The target is a bacterial acyl CoA binding protein.

Target sequence: MSDSIENNQMELGQIQQDFEQACAKARQLPDVDPSDLLDLYALYKQAVVGDASGPRPGILDLRKQAKFDAWAAIKGMPVTEAMQSYTRRINELIEELYE

Starting nanobody, numbered sequentially along the chain: QVQLQESGGGLVQAGGSLRLSCAASGRTFRLYAMGWFRQAPGKEREFVAAVNWKDGSTYYADSVKGRFTISRDNAKNTVFLQMNSLKPEDTAVYYCAGFVLETILLTLTVETYWGKGTQVTVSS

Computed backbone of the complex, before any changes:
């Protein structure tokens, strides 16, 4: 798909800028379903931190367990894919506000 | 939103067995986990066992490991607690708990629904 290193670096820069704009837009979202919130959390962590690591939180800390599981489920997803997926989902949710 | 109904409590002699059931109704698709807590007179409610509804993983308090087994029937939205080798110190009201994930102010939170409880009495 990409033809040269220079084109890839330009595309990565745009992907990064779009992701940063999406993060800013996310603050204006209304409450979303918990599954959507977990998906966005997982994509954000994959984009910013990379693969999930460390011990799985226990059931008595269910909020953290759910967040860790969502992030761990996308282990191996490339950073650029995580950024693009996050941006796309934020933009979709914002578009729903105008329906 | 979620209603919980326990059954199966009663009086049993030490060394005996009981099987508790808890059926969930209402918006059960929201359940992330279910479990059992118990409260003896004059004591605080304590964790007994739980199951993660998504992956089936189970958890037990140390005091009941090897004696109690939690299981589920996904089709009926029901959890069971098989209690074997019962001791007088297991005497308590047993409460079913349902755990639901919520979003409040773009923050993931856990809401807990409780059953009314069922009495388990273990005599010497």
């Amino acid at each position: 798909m990409s033809d040269s290193i220079e084109n890839n670096q330009m595309e990565l820069g745009q992907i990064q800028q779009d992701f940063e704009q999406a993060c800013a837009k996310a603050r204006q979202l209304p409450d979303v379903d918990p599954s959507d919130l977990l998906d966005l959390y997982a994509l954000y962590k994959q984009a910013v931190v990379g693969d999930a690591s460390g011990p799985r939180p226990g059931i008595l800390d269910l909020r953290k367990q759910a967040k860790f599981d969502a992030w761990a489920a996308i282990k191996g997803m490339p950073v650029t894919e995580a950024m693009q997926s996050y941006t796309r989902r934020i933009n979709e949710l914002i578009e729903e506000l105008y329906e | 939103q979620v209603q919980l109904q326990e059954s199966g409590g009663g009086l049993v002699q030490a060394g005996g067995s009981l099987r508790l059931s808890c059926a969930a109704s209402g918006r059960t698709f929201r359940l992330y986990a279910m479990g059992w807590f118990r409260q003896a007179p004059g004591k605080e409610r304590e964790f007994v066992a739980a199951v993660n509804w998504k992956d089936g993983s189970t958890y037990y308090a140390d005091s009941v490991k090897g004696r109690f087994t939690i299981s589920r029937d996904n089709a009926k939205n029901t959890v069971f607690l098989q209690m074997n080798s019962l001791k007088p110190e297991d005497t308590a009201v047993y409460y079913c708990a349902g755990f639901v994930l919520e979003t409040i102010l773009l923050t993931l939170t856990v809401e807990t629904y409780w059953g009314k409880g069922t009495q388990v009495t273990v005599s010497s």

All structures and binding outcomes here are computed predictions, with no measurements behind them.

## Variant 1: L105N

Leu105, in the binder's CDR3 loop, makes a backbone hydrogen bond to target Asp31. Predicted engagement of the target by the L105N variant intensifies, and it becomes the reference, the design on which further substitutions are made and judged.

Asn105 keeps the backbone bond. Elsewhere, binder Tyr32 gains a hydrogen bond to target Gln65, and binder Ala33 settles against target Ile59. The new side chain adds no contact, so the benefit may be indirect.

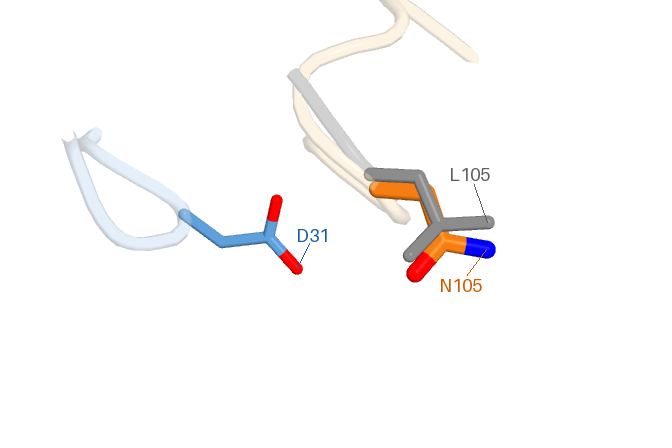
L105N beside target Asp31, with the old side chain in gray, the new one in orange and the target in blue. Each close-up shows one of several predicted models, with close polar atoms joined by dashes; the discussion ignores those that don't recur across predictions.

## Variant 2: D55W, Y59I, E102L, V110Y

In CDR2, Asp55 forms a salt bridge with target Arg56, while Tyr59 hydrogen-bonds to target Arg56 and Gln65 and rests on target Ile59. In CDR3, Glu102 grazes target Pro34, and Val110 lies against target Leu62 and Arg63. Swapping in all four substitutions is predicted to leave a far weaker binder, and the reference stands.

The variant cannot be placed reliably on the target. Losing both polar partners of target Arg56 is a plausible cause, but no single substitution can be blamed.

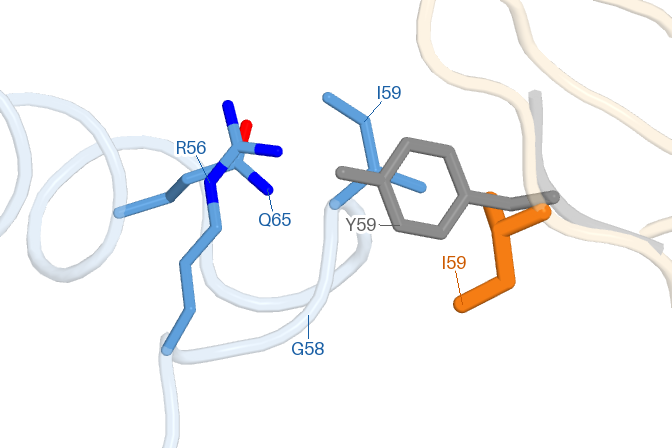
Y59I, with the variant laid onto the reference pose, beside target Arg56, Gly58, Ile59 and Gln65.

## Variant 3: D55N

The binder is altered by D55N, at the aspartate that pairs with target Arg56 and lies near the like charge of target Asp69. Its modelled grip is thereby greatly loosened, and Asp55 stays.

Asn55 hardly reaches Arg56. Binder Ala33 also loses target Ile59, and binder Asn52 loses its hydrogen bond to target Gln65. Asparagine keeps roughly the shape of aspartate without the charge, which suggests that the salt bridge outweighs any repulsion from Asp69.

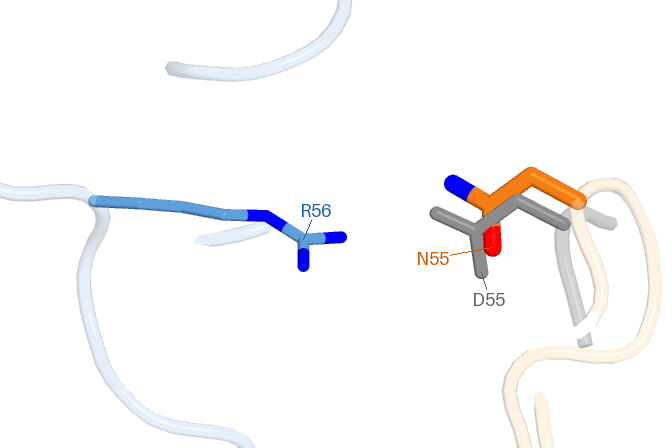
D55N beside target Arg56.

## Variant 4: Y32E, L106W

Tyr32, in CDR1, lies against target Leu62 and Ala66 and bonds to Gln65. Binder Leu106 contacts target Leu29 and makes a backbone bond to Asp31. With Y32E and L106W, computed engagement intensifies, and both enter the reference.

Glu32 only brushes target Leu62. Trp106 keeps the backbone bond, spreads over target Leu29, Val32, Leu37 and Leu40, and hydrogen-bonds to the backbone of Leu29 and Pro30. An indole, with its broad face and NH donor, seems suited to this patch, although its effect is not separated from that of Y32E.

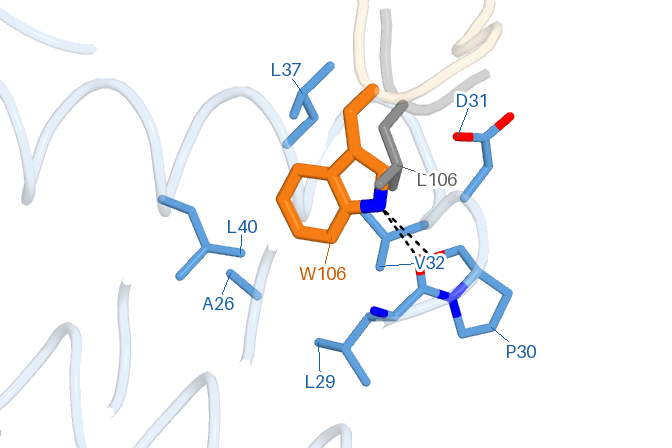
L106W among target Ala26, Leu29, Pro30, Asp31, Val32, Leu37 and Leu40.

## Variant 5: F99S, T107Q

In CDR3, Phe99 rests on target Leu62, and Thr107 skims target Leu37. Swapping in F99S and T107Q is expected to leave an about equally good binder, so the reference is unchanged.

Ser99 and Gln107 touch those respective leucines only lightly, while binder Ala33 gains contact with Leu62. The phenyl ring appears dispensable, perhaps because Ala33 partly takes its place.

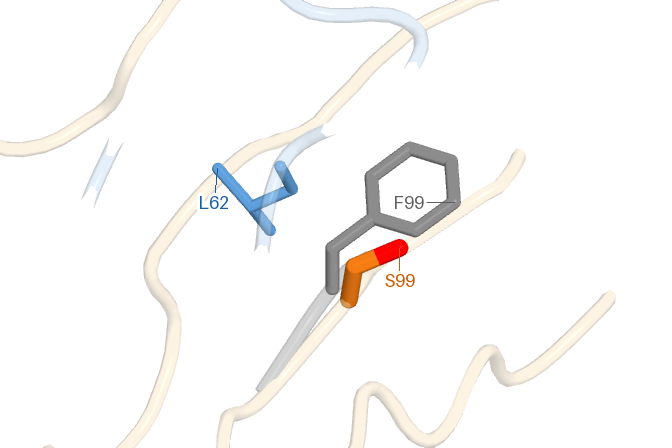
F99S beside target Leu62.

## Variant 6: F99S, I104H, W106L, E111K

The binder is altered at four CDR3 positions. Phe99 meets target Leu62, Ile104 grazes target Asp31, Trp106 covers the patch around target Leu29, and Glu111 has no lasting partner on the target. The predicted grip tightens, and this variant becomes the reference.

Ser99 and His104 make marginal contacts, and Lys111 makes no steady one. Leu106 retains only target Leu29 and the backbone bond to Asp31. Elsewhere, binder Ala33 gains target Leu62, binder Leu101 shifts from Leu62 to target Pro34, and binder Thr103 also gains Pro34. This repacking may explain the gain, which cannot be assigned to one substitution. The tryptophan's extra contacts are evidently not essential here.

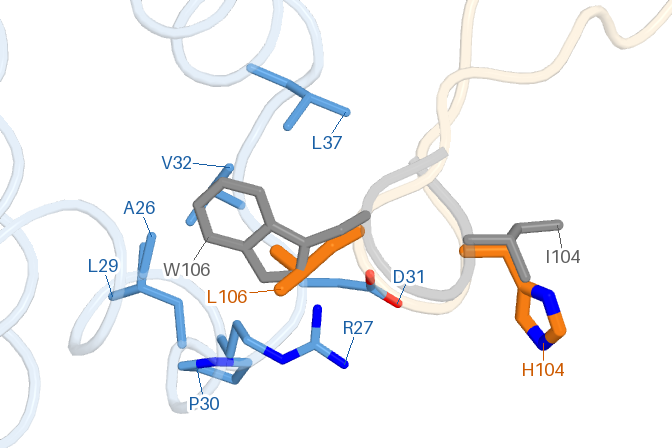
W106L and I104H with target Ala26, Arg27, Leu29, Pro30, Asp31, Val32 and Leu37.

## Variant 7: Y59L

Binder Tyr59 bonds to target Arg56 and Gln65 and leans on target Ile59. Predicted engagement by the Y59L variant persists essentially unchanged, and the reference keeps tyrosine.

Leu59 gives up the hydrogen bonds but lies against both Ile59 and Leu60 of the target. Added nonpolar contact probably offsets the polar loss.

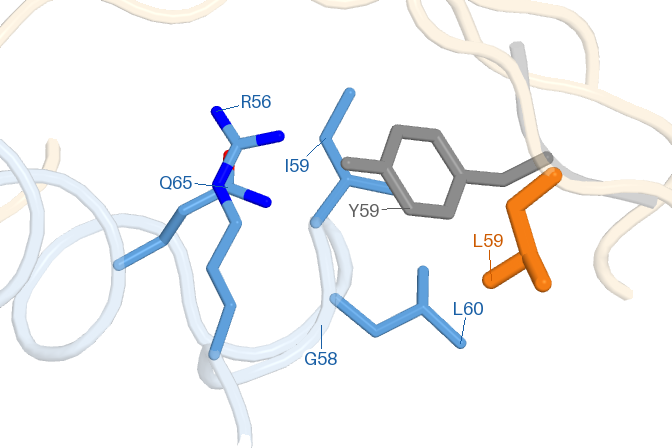
Y59L beside target Arg56, Gly58, Ile59, Leu60 and Gln65.

## Variant 8: H104Y, T107V

Binder His104 and Thr107 make glancing contact with target Asp31 and Leu37, respectively. Swapping in H104Y and T107V leaves a binder of much the same computed strength, and neither is retained.

The new side chains remain just as peripheral, and binder Thr103 loses its packing against Asp31. Neither substituted position seems to contribute much directly.

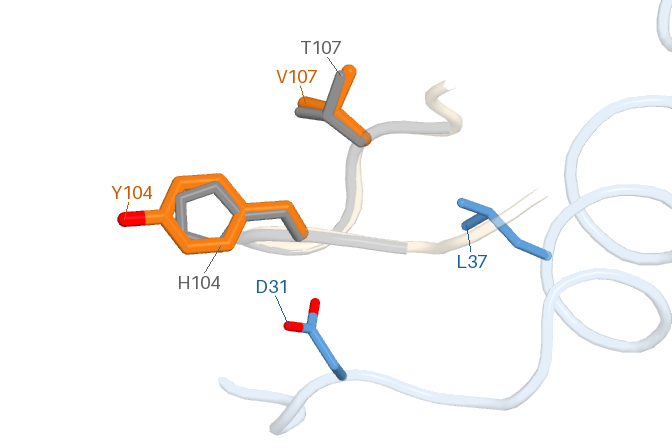
H104Y and T107V with target Asp31 and Leu37.

## Variant 9: A33I, E102R

The binder is altered by A33I, where alanine sits against target Ile59 and Leu62, and by E102R, where glutamate skims target Pro34. Its modelled grip is sharply loosened, and the pair is dropped.

Ile33 meets the same two residues and Arg102 stays marginal. Binder Ala50, however, loses target Ile59, while binder Leu101 regains Leu62. The branched isoleucine may crowd a closely fitted spot, though the charge reversal could also be responsible.

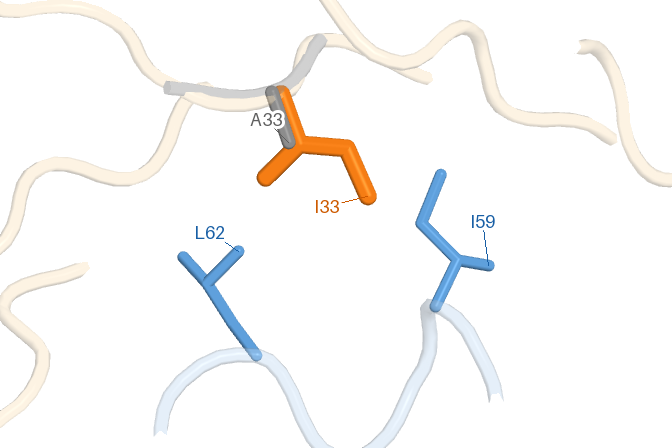
A33I beside target Ile59 and Leu62.

## Variant 10: S99V

Binder Ser99 scarcely reaches target Leu62. Predicted engagement by the S99V variant wanes, so serine remains.

Val99 does pack against Leu62, but binder Ala33 and Val110 lose that residue, and binder Leu101 loses target Pro34. The new contact apparently comes at its neighbors' expense. Size alone is a poor explanation, since phenylalanine and serine fare similarly in variant 5. Valine's branching close to the backbone may matter.

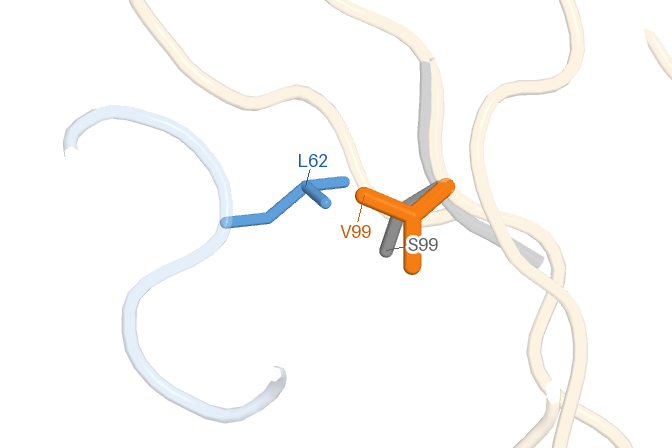
S99V beside target Leu62.

## Variant 11: D55G, Y59L, T107V, V110G

Binder Asp55 and Tyr59 both hold target Arg56, with Tyr59 also meeting target Ile59 and Gln65. Binder Thr107 brushes target Leu37, and Val110 rests on target Leu62 and Arg63. Swapping in this set is expected to leave a much weaker binder, and the reference stands.

No dependable binding arrangement emerges. Y59L and T107V are tolerated in earlier variants, so suspicion falls on the glycines, which remove a salt bridge and a nonpolar contact while making the backbone more flexible.

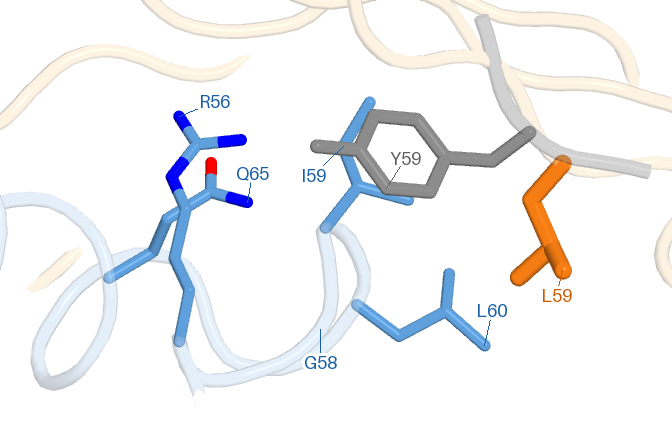
Y59L with target Arg56, Gly58, Ile59, Leu60 and Gln65.

## Variant 12: D55G

The binder is altered by D55G alone, at the salt bridge to target Arg56. Its computed grip is thereby loosened, and aspartate is kept.

Gly55 has no stable contact with the target, but binder Asn52 and Ser57 now hydrogen-bond to Arg56. These neutral partners seem to compensate only partly for the charge, which may explain why the loss is smaller than with D55N.

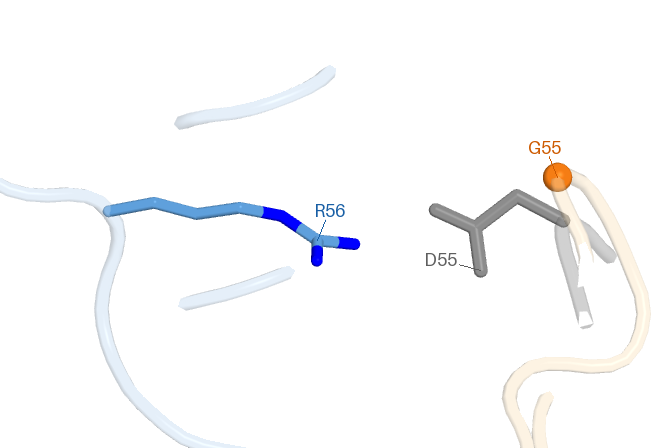
D55G beside target Arg56.

## Variant 13: D55S, L101F

Binder Asp55 pairs with target Arg56, and Leu101 in CDR3 lies on target Pro34. With D55S and L101F, modelled engagement wanes, and neither is carried forward.

Ser55 hydrogen-bonds to Arg56. Phe101 spans target Pro34, Leu38, Leu62, Arg63 and Ala66, and binder Leu106 gains target Leu37. Binder Glu32, Ala33 and Thr103, however, lose their packing with target Leu62, Ile59 and Asp31, respectively. The missing charge is a likely cause, and the value of Phe101 alone remains unknown.

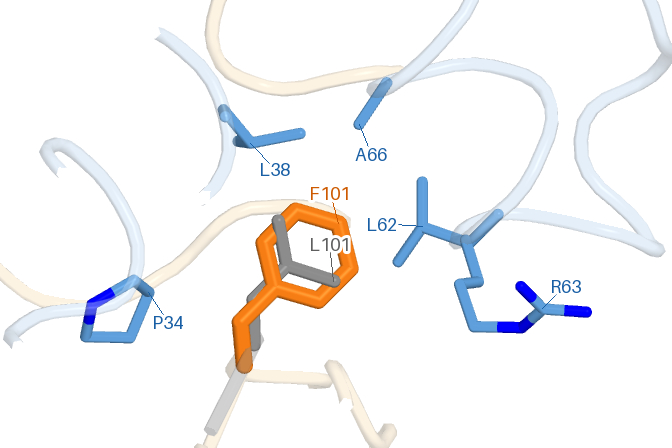
L101F among target Pro34, Leu38, Leu62, Arg63 and Ala66.

## Variant 14: D55Y

Binder Asp55 sits near opposite charges on the target, Arg56 and Asp69. Swapping in D55Y is predicted to leave a weaker binder, and the reference holds.

Tyr55 lies against Asp69, while binder Ser57 picks up a hydrogen bond to Arg56. Aromatic contact and a neutral bond apparently fall short of the ion pair.

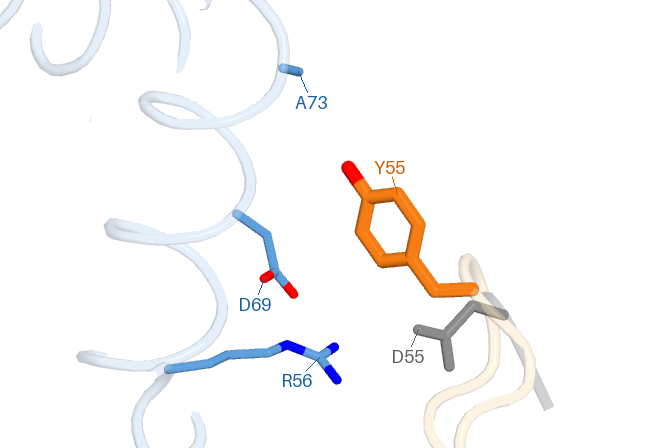
D55Y with target Arg56, Asp69 and Ala73.

## Variant 15: R30K

The binder is altered by R30K in CDR1, where arginine just grazes target Pro34. Its predicted grip stays about as it was, and the substitution is not adopted.

Lys30 makes no persistent contact with the target. Little effect is reasonable for an exchange that preserves charge at the rim of the interface.

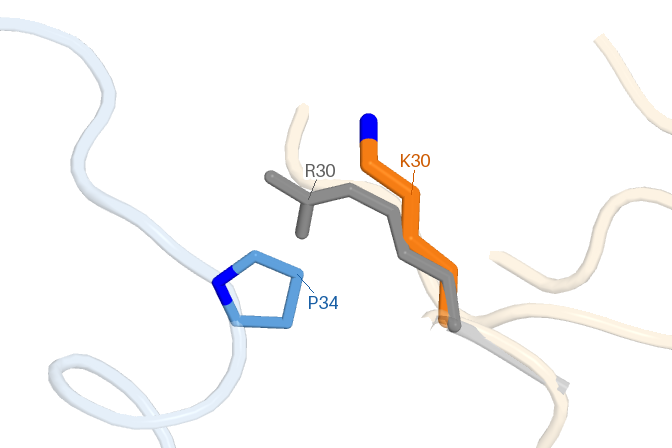
R30K near target Pro34.

## Variant 16: D55N, S57R

In CDR2, Asp55 holds target Arg56 by its salt bridge, while Ser57 touches the same arginine lightly. With D55N and S57R, computed engagement wanes steeply, and both are set aside.

Asn55 only skims target Arg56 and Asp69. Arg57 presses against Arg56, bringing like charges together, and binder Thr103 loses target Pro34 and Leu37. Repulsion may compound the loss of the salt bridge, although D55N alone is already very costly in variant 3.

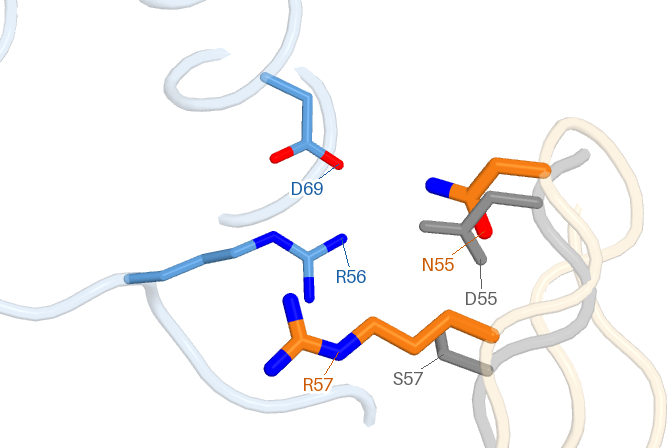
D55N and S57R with target Arg56 and Asp69.

## The resulting design

The best design overall is variant 6, which carries Y32E, F99S, I104H, L105N and E111K, with position 106 back at its original leucine. It is predicted to bind far better than the starting nanobody, and its interface is modelled with confidence.

Final sequence: QVQLQESGGGLVQAGGSLRLSCAASGRTFRLEAMGWFRQAPGKEREFVAAVNWKDGSTYYADSVKGRFTISRDNAKNTVFLQMNSLKPEDTAVYYCAGSVLETHNLTLTVKTYWGKGTQVTVSS

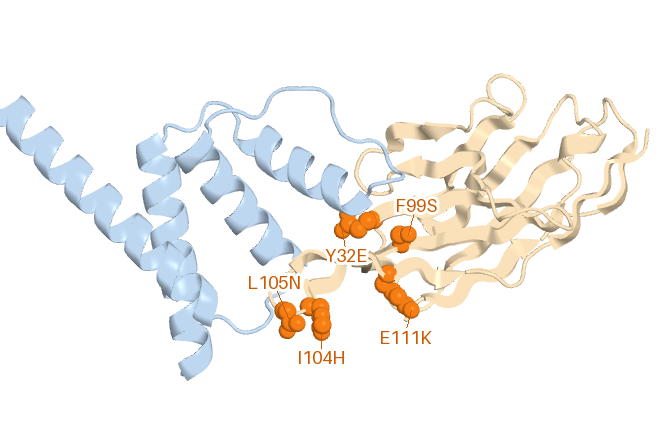
The final complex, with the target in pale blue, the binder in pale orange and the side chains that differ from the start as orange spheres.

## What this target asks of a binder

The predictions most clearly favor aspartate at binder position 55, facing target Arg56, since every variant that replaces it fares worse. Nearby, binder Asn52 and Tyr59 hydrogen-bond to target Gln65, although leucine serves about equally well at position 59.

The target's nonpolar Ile59, Leu60 and Leu62 are covered by binder Ala33, Phe47, Ala50 and Val110, with Glu32 also meeting Leu62. The favored arrangement keeps small residues at binder positions 33 and 99. In CDR3, Leu101, Thr103, Leu106 and Leu108 supply nonpolar surface for target Leu29, Pro34, Leu37 and Leu38, while the backbone at 105 and 106 bonds to target Asp31. Asparagine is preferred to leucine at 105, and binder positions 30, 104 and 107 appear tolerant.

The predictions argue against removing the charge at binder position 55 or placing valine at 99. Less certainly, because they appear only in combinations, they disfavor arginine at 57 or 102, isoleucine at 33, and glycine or tyrosine at 110. A larger side chain with more contacts is no assurance of better predicted binding, especially when its neighbors lose theirs.